# Substitutions in an antibody Fv against a DUF4160 domain-containing protein

Target, a bacterial DUF4160 domain-containing protein: MPEICRFQGIIIKLIYMDDEKHHKPHVHVYYGEYSASVGIDGEILAGSLPLKQLKLVNAWMILREEELYHAWNNAVRGMSFEKIEPLR

Starting Fv, with the heavy chain (HC) and light chain (LC) each numbered sequentially: VH: QLQLQESGPGLVKPSETLTLTCTVSGGPVITRTSQLVWIRQPPGKGLEWIGHIFSKGTTNYNPSLKSRVTVSVDTSKNQFSLKLNSVAATDTALYYCAREDVLVYMELRVIWGQGTLVTVSS VL: QSALTQPASVSGSPGQSITISCTGTSSDVGANDAVSWYQQHPGKAPELMIYKVSKRPSGVSDRFSGSKSGNTASLTISGLQAEDEADYYCSSWTSGGVLVFGGGTKLTVL

Modelled complex:
Amino acid sequence: MPEICRFQGIIIKLIYMDDEKHHKPHVHVYYGEYSASVGIDGEILAGSLPLKQLKLVNAWMILREEELYHAWNNAVRGMSFEKIEPLR
Amino acid sequence: QLQLQESGPGLVKPSETLTLTCTVSGGPVITRTSQLVWIRQPPGKGLEWIGHIFSKGTTNYNPSLKSRVTVSVDTSKNQFSLKLNSVAATDTALYYCAREDVLVYMELRVIWGQGTLVTVSS
Amino acid sequence: QSALTQPASVSGSPGQSITISCTGTSSDVGANDAVSWYQQHPGKAPELMIYKVSKRPSGVSDRFSGSKSGNTASLTISGLQAEDEADYYCSSWTSGGVLVFGGGTKLTVL
Repeated sequence: MPEICRFQGIIIKLIYMDDEKHHKPHVHVYYGEYSASVGIDGEILAGSLPLKQLKLVNAWMILREEELYHAWNNAVRGMSFEKIEPLR
Repeated sequence: QLQLQESGPGLVKPSETLTLTCTVSGGPVITRTSQLVWIRQPPGKGLEWIGHIFSKGTTNYNPSLKSRVTVSVDTSKNQFSLKLNSVAATDTALYYCAREDVLVYMELRVIWGQGTLVTVSS
Repeated sequence: QSALTQPASVSGSPGQSITISCTGTSSDVGANDAVSWYQQHPGKAPELMIYKVSKRPSGVSDRFSGSKSGNTASLTISGLQAEDEADYYCSSWTSGGVLVFGGGTKLTVL
């Protein structure tokens, strides 16, 4: 899964696959042993994160919303996409 | 139900500027998961991509047309437009507007206008 | 930017399978998985049949399938029917964000 951003031990990946079970634009977030699928709108779709890291991811997604949607649009078409600047 | 309709002149003289407008009905003209596209097809020939525009105004254009083309969006009129400067006979074509959406379930959908024929002739 | 290469025409009989090729370069078909196929009946706008090499939008028959190897993408139509007679175009996004179409293939059903 292609990584789109990482910061403060959080790894964010943007991918869609034939076996995707989520029905909206989203990212996959990893922090240590935690993982979650989080909608670009902030909704947790699967898994969990510690509250602090979830807040950081949501803040980052709010700031980078247009870049995330652009990357999502590319991913759906099978195009590559650029990494997005981290929070801070 | 989202629909697209082209409007503009059917006949344009060489060296003039072609302006076409696409009116979108049944929803907003553009969303964060959509792009607005212009494509043309010369009579009896294949499809040629002209360019596209995203919700924040980023554009890309066919390199062969880039110096002459502008695509823009007017959200207040729910329209987007194509401007092609300095037209020649080779710009005679059927012009399509289209909108490409990412739907729920990560499905790609393309919605086309009916097409409008533009003839460049003196 | 040169068009993607497609055969000018292909023909087949009802019930047969046919394949249309689409050859590009390492900068387009070979650069990513952003290949689409469009069907165009005479006098109609094109219709998206396949995107992302092999994905079908809702409403497109599973008789249509797509694949890619290296710089060549392929559209396969199985169980050929009279209504499949049309022009077919491939397209590919380049690494630079430009869309390139193939020259088109006329499919005749005999």

All structures and outcomes described here were predicted by a model, and none was measured in an experiment.

## HC K56S

With K56S in the second heavy-chain loop, CDR-H2, the Fv was predicted to bind better than the starting design. The lysine had rested against target E66 without forming a salt bridge, whereas serine only grazed it. HC T33 shifted from target Y69 to P25 and W72, and HC F54 left target H70. Removing a long side chain may have let the neighbouring loops settle more comfortably. This variant became the current lead.

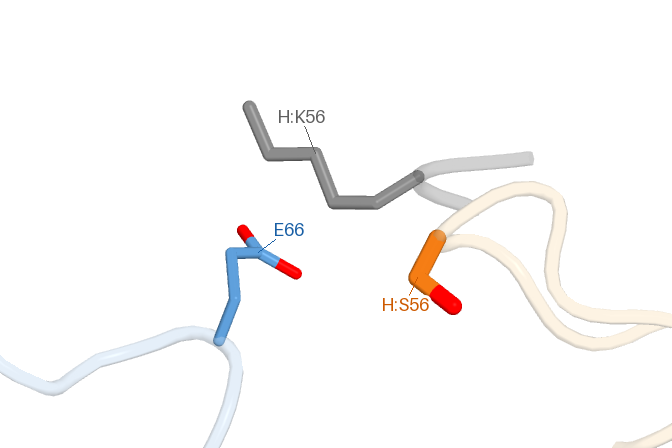
HC K56S is shown beside target E66, with the old side chain in gray, the new one in orange and the target in blue. Dashes in these pictures mark polar contacts in a single prediction; the discussion ignores those that don't recur across predictions.

## HC Y105Q and HC M106L

Combining HC Y105Q and HC M106L in CDR-H3 left predicted affinity about the same. The tyrosine ring had lain against target K21 and H23, while glutamine just reached E20. Leucine kept methionine's contact with target V76 but exchanged W72 for E20. This stretch of the loop appeared able to change partners at little net cost. Neither substitution was kept.

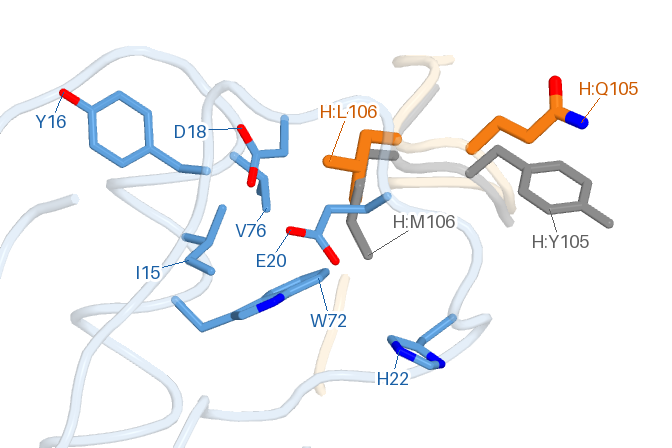
HC Y105Q and HC M106L are shown with target residues including E20, W72 and V76.

## LC W93Y

The CDR-L3 variant LC W93Y was predicted to bind about as well as the current lead. Tyrosine leaned on target M79 as tryptophan had, suggesting that either ring could partner this nonpolar side chain. Elsewhere, HC Y105 lost contact with target H23. The tryptophan stayed.

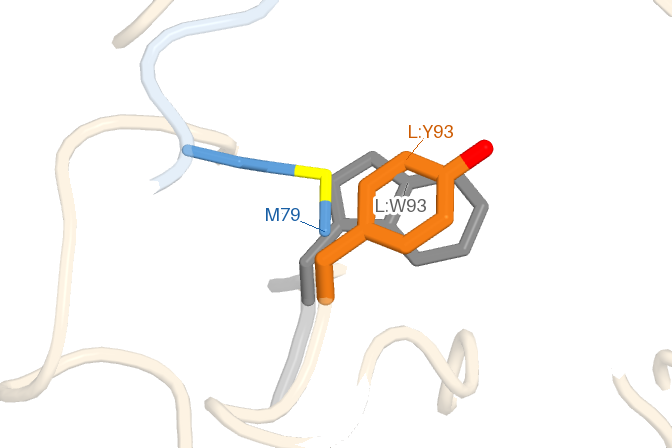
LC W93Y is shown next to target M79.

## HC R32D and HC M106D

Predicted affinity was lower when HC R32D and HC M106D were made together. In CDR-H1, HC D32 kept the contact with target Y69 and the backbone hydrogen bond to N73, but lost arginine's salt bridges to E65 and E66. HC D106 still touched target V76 but no longer W72.

New hydrogen bonds from HC E100 to target R77 and from LC K52 to the backbone of target V76 apparently did not compensate. An acid near glutamates and a charge on a nonpolar patch were both plausible penalties, which this variant could not separate. Both substitutions were dropped.

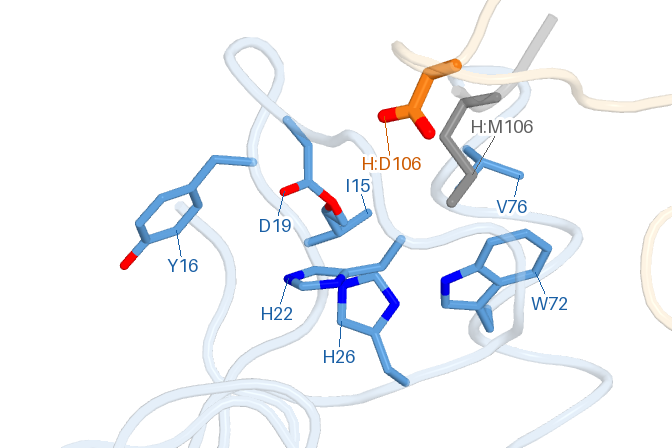
HC M106D is shown among target residues including Y16, D19, W72 and V76.

## LC G97E

LC G97E, in CDR-L3, gave a higher predicted affinity. Glycine, having no side chain, had only skimmed target M79. Glutamate lay against that methionine and formed hydrogen bonds with target H70 and N74. It probably suited the site because its methylene groups could meet a nonpolar surface while its carboxylate reached polar partners on the helix. It joined HC K56S in the current lead.

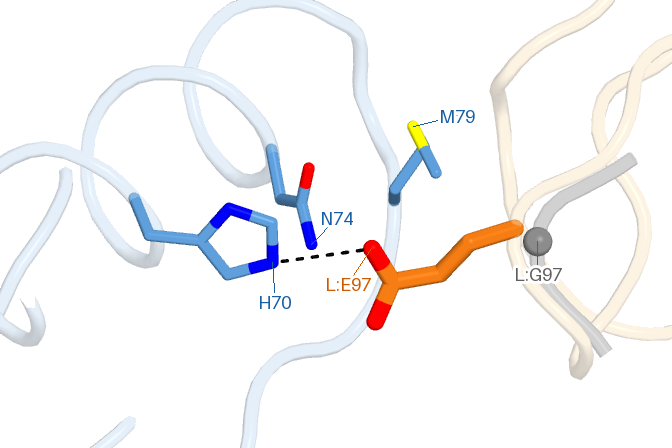
LC G97E is shown with target H70, N74 and M79.

## HC L108Y and LC A34L

The variant carrying HC L108Y in CDR-H3 and LC A34L in CDR-L1 was predicted to bind far worse. HC L108 had sat against target R77, but tyrosine made only marginal contact with V76 and R77. LC L34 pressed on target R77 and G78, which alanine had merely brushed.

Around it, LC D33 lost its backbone-to-backbone hydrogen bond with target G78, LC K52 also left G78, and LC N32 left target M79. Added bulk at either position may have pushed the light chain off this target loop. The pair was discarded.

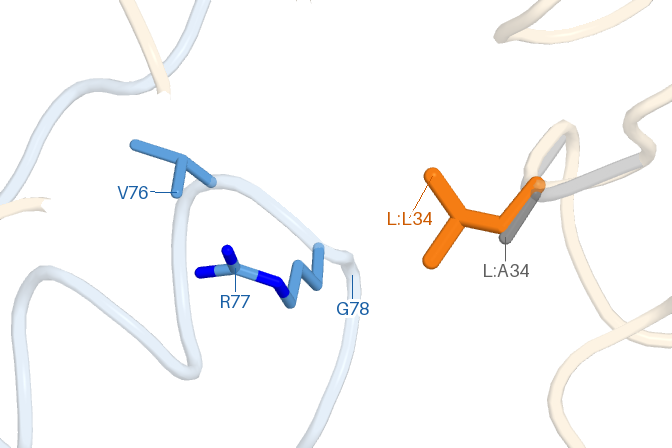
LC A34L is shown with target V76, R77 and G78, with the old binder laid onto the new pose.

## LC E97Y

With LC E97Y, predicted affinity was far lower than that of the current lead. Tyrosine preserved the contact with target M79 but lost the hydrogen bonds to H70 and N74. Covering the methionine therefore seemed insufficient, and the rigid ring may also have fitted poorly. Glutamate was retained.

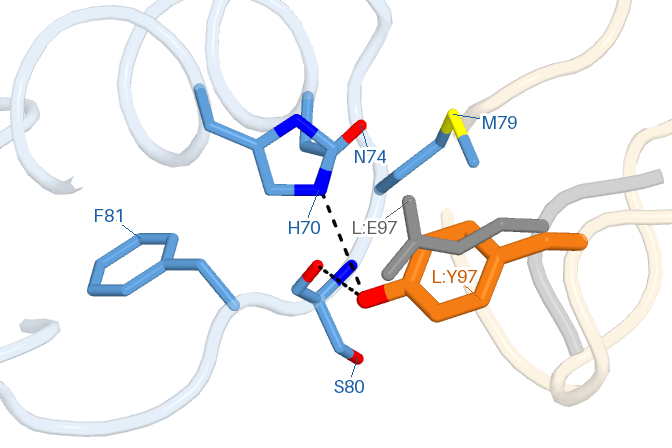
LC E97Y is shown near target H70, N74, M79, S80 and F81.

## HC Y105H

HC Y105H made no appreciable difference to predicted affinity. In the current lead, tyrosine lay along target E20, K21 and H23. The smaller, more polar histidine gave up that packing and formed a hydrogen bond to the E20 backbone. Either the exchange was even or neither interaction contributed much. It was not carried forward.

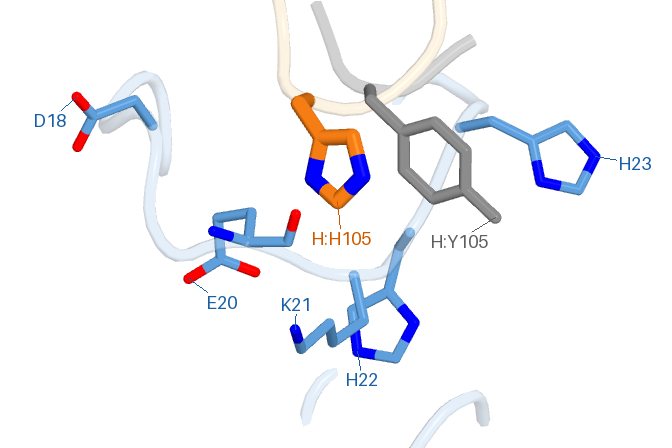
HC Y105H is shown alongside target D18, E20, K21, H22 and H23.

## HC R32F

On its own, HC R32F was predicted to bind worse. Phenylalanine maintained the contact with target Y69 and the backbone hydrogen bond to N73, but could not form salt bridges with E65 and E66. HC F54 gained contact with target H70, and HC S56 with target E66, without making up the difference. The likeliest cost was the loss of charge pairing, though the ring's shape may have added to it. Arginine stayed.

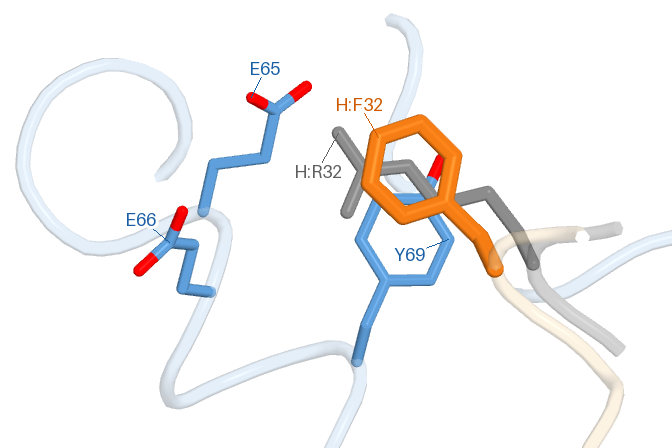
HC R32F is shown with target E65, E66 and Y69.

## LC E97D

The substitution LC E97D lowered predicted affinity. Aspartate still touched target M79 but made no hydrogen bond to H70 or N74. It carries glutamate's charge on a side chain one methylene shorter, so reach appeared to matter more than charge alone. Farther away, LC K55 gained a salt bridge with target D18, and HC Y105 left target E20. The current lead was unchanged.

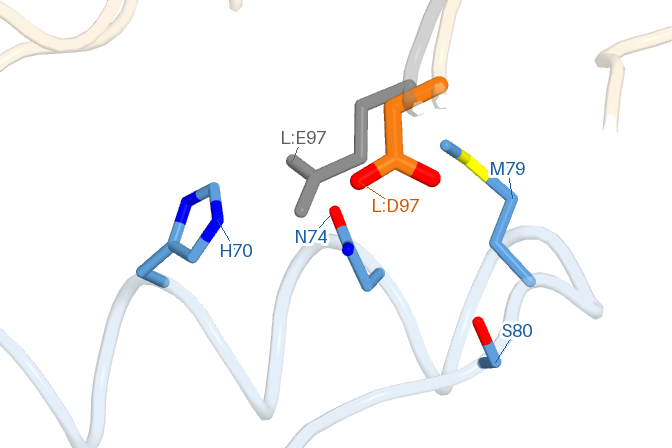
LC E97D is shown beside target H70, N74, M79 and S80.

## HC Y105R

An Fv with HC Y105R was predicted to bind much like the current lead. Arginine kept tyrosine's contact with target E20, without forming a salt bridge, and let go of K21 and H23. Together with the glutamine and histidine variants, this suggested that the tyrosine's broad contacts were worth less than they looked. The substitution was set aside.

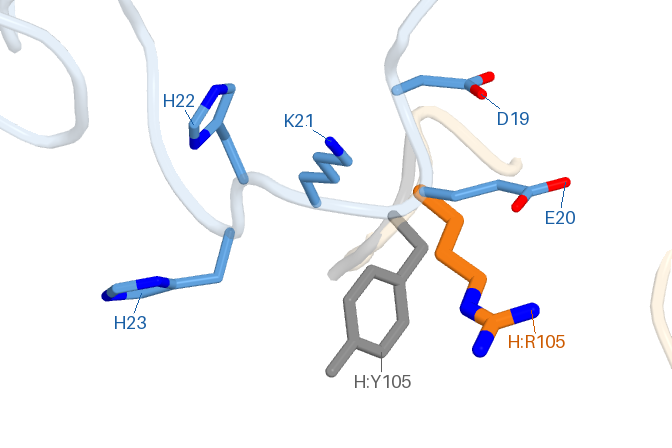
HC Y105R is shown with the target stretch from D19 to H23.

## HC M106R

Predicted affinity held roughly steady with HC M106R. Methionine had touched target D19 and W72, whereas arginine lay against I15 and V76 and formed a hydrogen bond with H26. Its long aliphatic stem may have stood in for methionine while its charged tip found a polar partner. Methionine remained in the current lead.

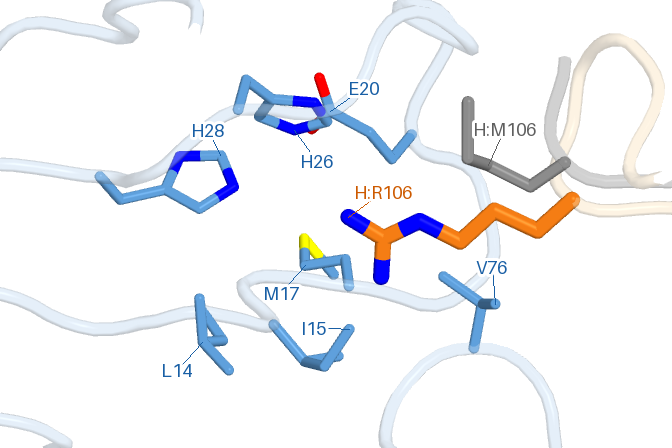
HC M106R is shown among target residues including I15, H26 and V76.

## HC F54L and HC V104P

Together, HC F54L in CDR-H2 and HC V104P in CDR-H3 produced a variant predicted to bind better. Phenylalanine had rested on target N73, while leucine only brushed H70. Proline settled against target H23, which valine had scarcely reached.

CDR-H1 contacts also shifted. HC Q35 met target R77, HC T33 moved from target P25 and W72 back to Y69, and HC R32 leaned on target E65 while losing its salt bridge to E66. Proline may have steadied its loop, or leucine may have eased crowding, but neither was tested alone. Both entered the current lead.

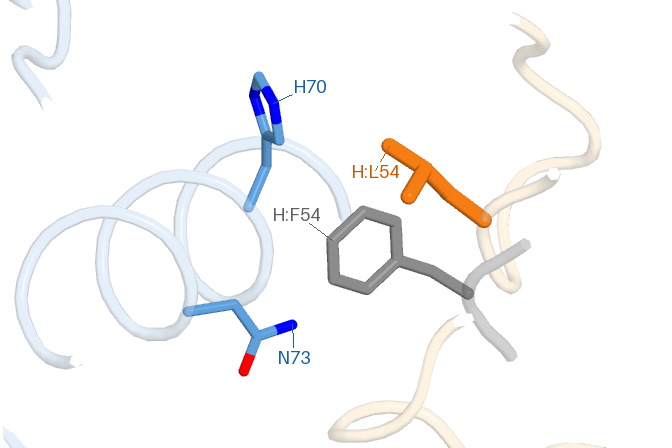
HC F54L is shown with target H70 and N73.

## LC K52V

LC K52V, in CDR-L2, was predicted to bind neither better nor worse. Valine kept lysine's contacts with target R77 and G78 but fell short of Y16. HC T33 and HC V102 changed partners, and LC A34 lost contact with target G78. Lysine's charge and length thus seemed dispensable, but valine offered no advantage and was not adopted.

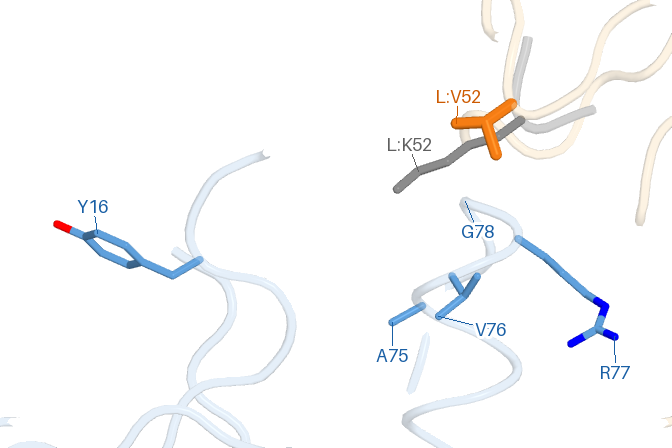
LC K52V is shown near target residues including Y16, R77 and G78.

## HC M106Y and LC A34N

Pairing HC M106Y with LC A34N resulted in lower predicted affinity. Tyrosine retained target W72 and V76 but traded Y16 and D19 for D18. Asparagine stayed against target G78 and formed a hydrogen bond to its backbone, yet lost alanine's contact with M79. Among other shifts, HC V102 left target N73 and HC R32 regained its salt bridge to target E66.

A larger residue at LC 34 had again accompanied a decline, hinting at limited room, although a second substitution was present each time. The pair was rejected.

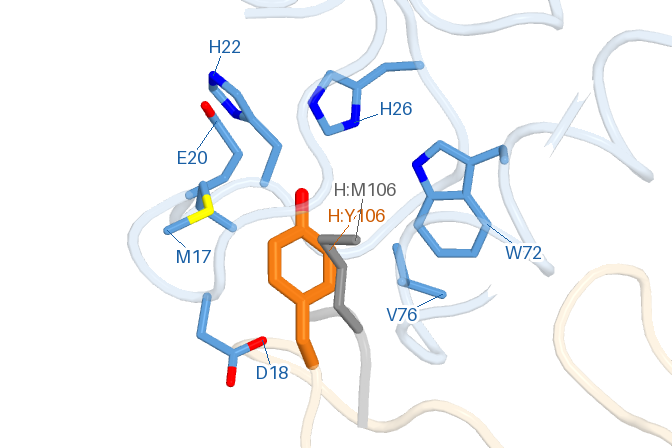
HC M106Y is shown with target residues including D18, W72 and V76.

## HC E100S and LC A31G

Predicted affinity was essentially unchanged by HC E100S in CDR-H3 with LC A31G in CDR-L1. Serine replaced glutamate's salt bridge to target R77 with hydrogen bonding to the same residue, which may have compensated. At LC 31, alanine and glycine alike hardly touched target S80. LC N32 lost contact with target M79, and LC W93 with target R77. Neither substitution was taken up.

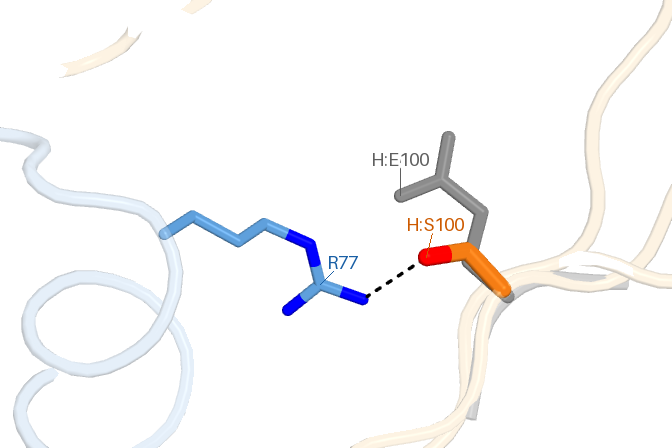
HC E100S is shown next to target R77.

## LC W93V

The LC W93V variant was predicted to bind on a par with the current lead. Valine still met target M79, though it lost tryptophan's contact with R77. CDR-L1 adjusted around target G78, with LC D33 resting against it and LC A34 exchanging packing for a backbone hydrogen bond. As with tyrosine, some nonpolar contact with the methionine seemed enough. Tryptophan was kept.

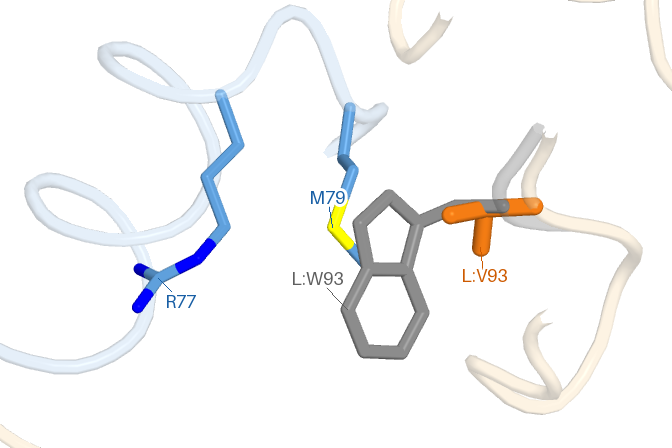
LC W93V is shown with target R77 and M79.

## HC R32G and LC A34G

HC R32G combined with LC A34G left predicted affinity about level. HC G32 kept the backbone hydrogen bond to target N73 but lost the salt bridge to E65 and the packing against E65 and Y69. LC G34 gave up alanine's close contact with target G78 and M79, while LC D33 gained packing against G78.

The contacts did not fully explain why losing arginine was tolerated here when HC R32F was not. Arginine may have mattered less once its bridge to target E66 had gone, or LC A34G may have offset the loss. The current lead stood.

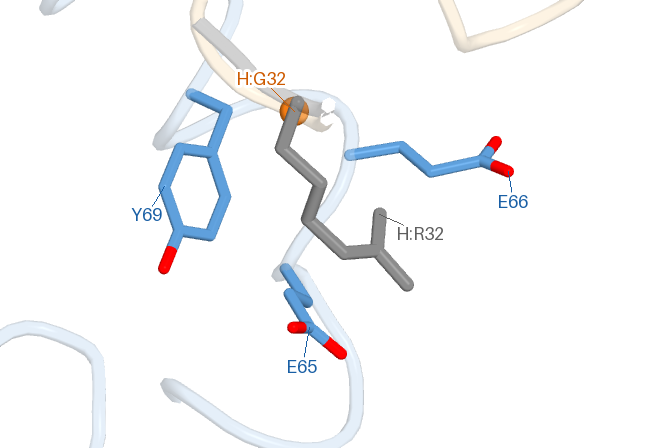
HC R32G is shown beside target E65, E66 and Y69.

## The final design

The best design carried HC F54L, HC K56S, HC V104P and LC G97E, and was predicted to bind far better than the starting Fv.

Final sequence: VH: QLQLQESGPGLVKPSETLTLTCTVSGGPVITRTSQLVWIRQPPGKGLEWIGHILSSGTTNYNPSLKSRVTVSVDTSKNQFSLKLNSVAATDTALYYCAREDVLPYMELRVIWGQGTLVTVSS VL: QSALTQPASVSGSPGQSITISCTGTSSDVGANDAVSWYQQHPGKAPELMIYKVSKRPSGVSDRFSGSKSGNTASLTISGLQAEDEADYYCSSWTSGEVLVFGGGTKLTVL

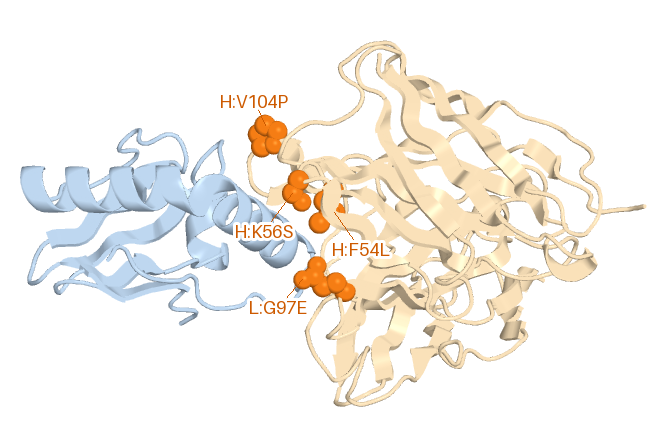
The whole final complex is shown with the target in pale blue, the binder in pale orange and the side chains that differ from the start as orange spheres.

## What this target wants from a binder

The predictions most clearly favored glutamate at LC 97, long enough to hydrogen-bond with target H70 and N74 while lying against M79. Glycine, aspartate and tyrosine all gave lower predicted affinity there.

The target segment from R77 to M79 was held by HC E100, HC L108 and the light-chain loops, including a backbone hydrogen bond from LC D33 to target G78. Here the predictions favored keeping LC 34 small and HC 108 as leucine, although the evidence came from paired substitutions. Either glutamate or serine at HC 100 could provide a polar partner for target R77.

Facing target E65 and E66, arginine was the safest choice at HC 32, and serine was preferred to lysine at HC 56. Leucine at HC 54 and proline at HC 104 were favored as a pair. HC 105, LC 52 and LC 93 accepted quite different side chains, and HC 106 tolerated leucine or arginine in place of methionine.

The predictions argued against replacing LC E97, placing phenylalanine at HC 32, or introducing aspartate at both HC 32 and HC 106. They also disfavored enlarging LC 34 alongside a tyrosine at HC 106 or HC 108.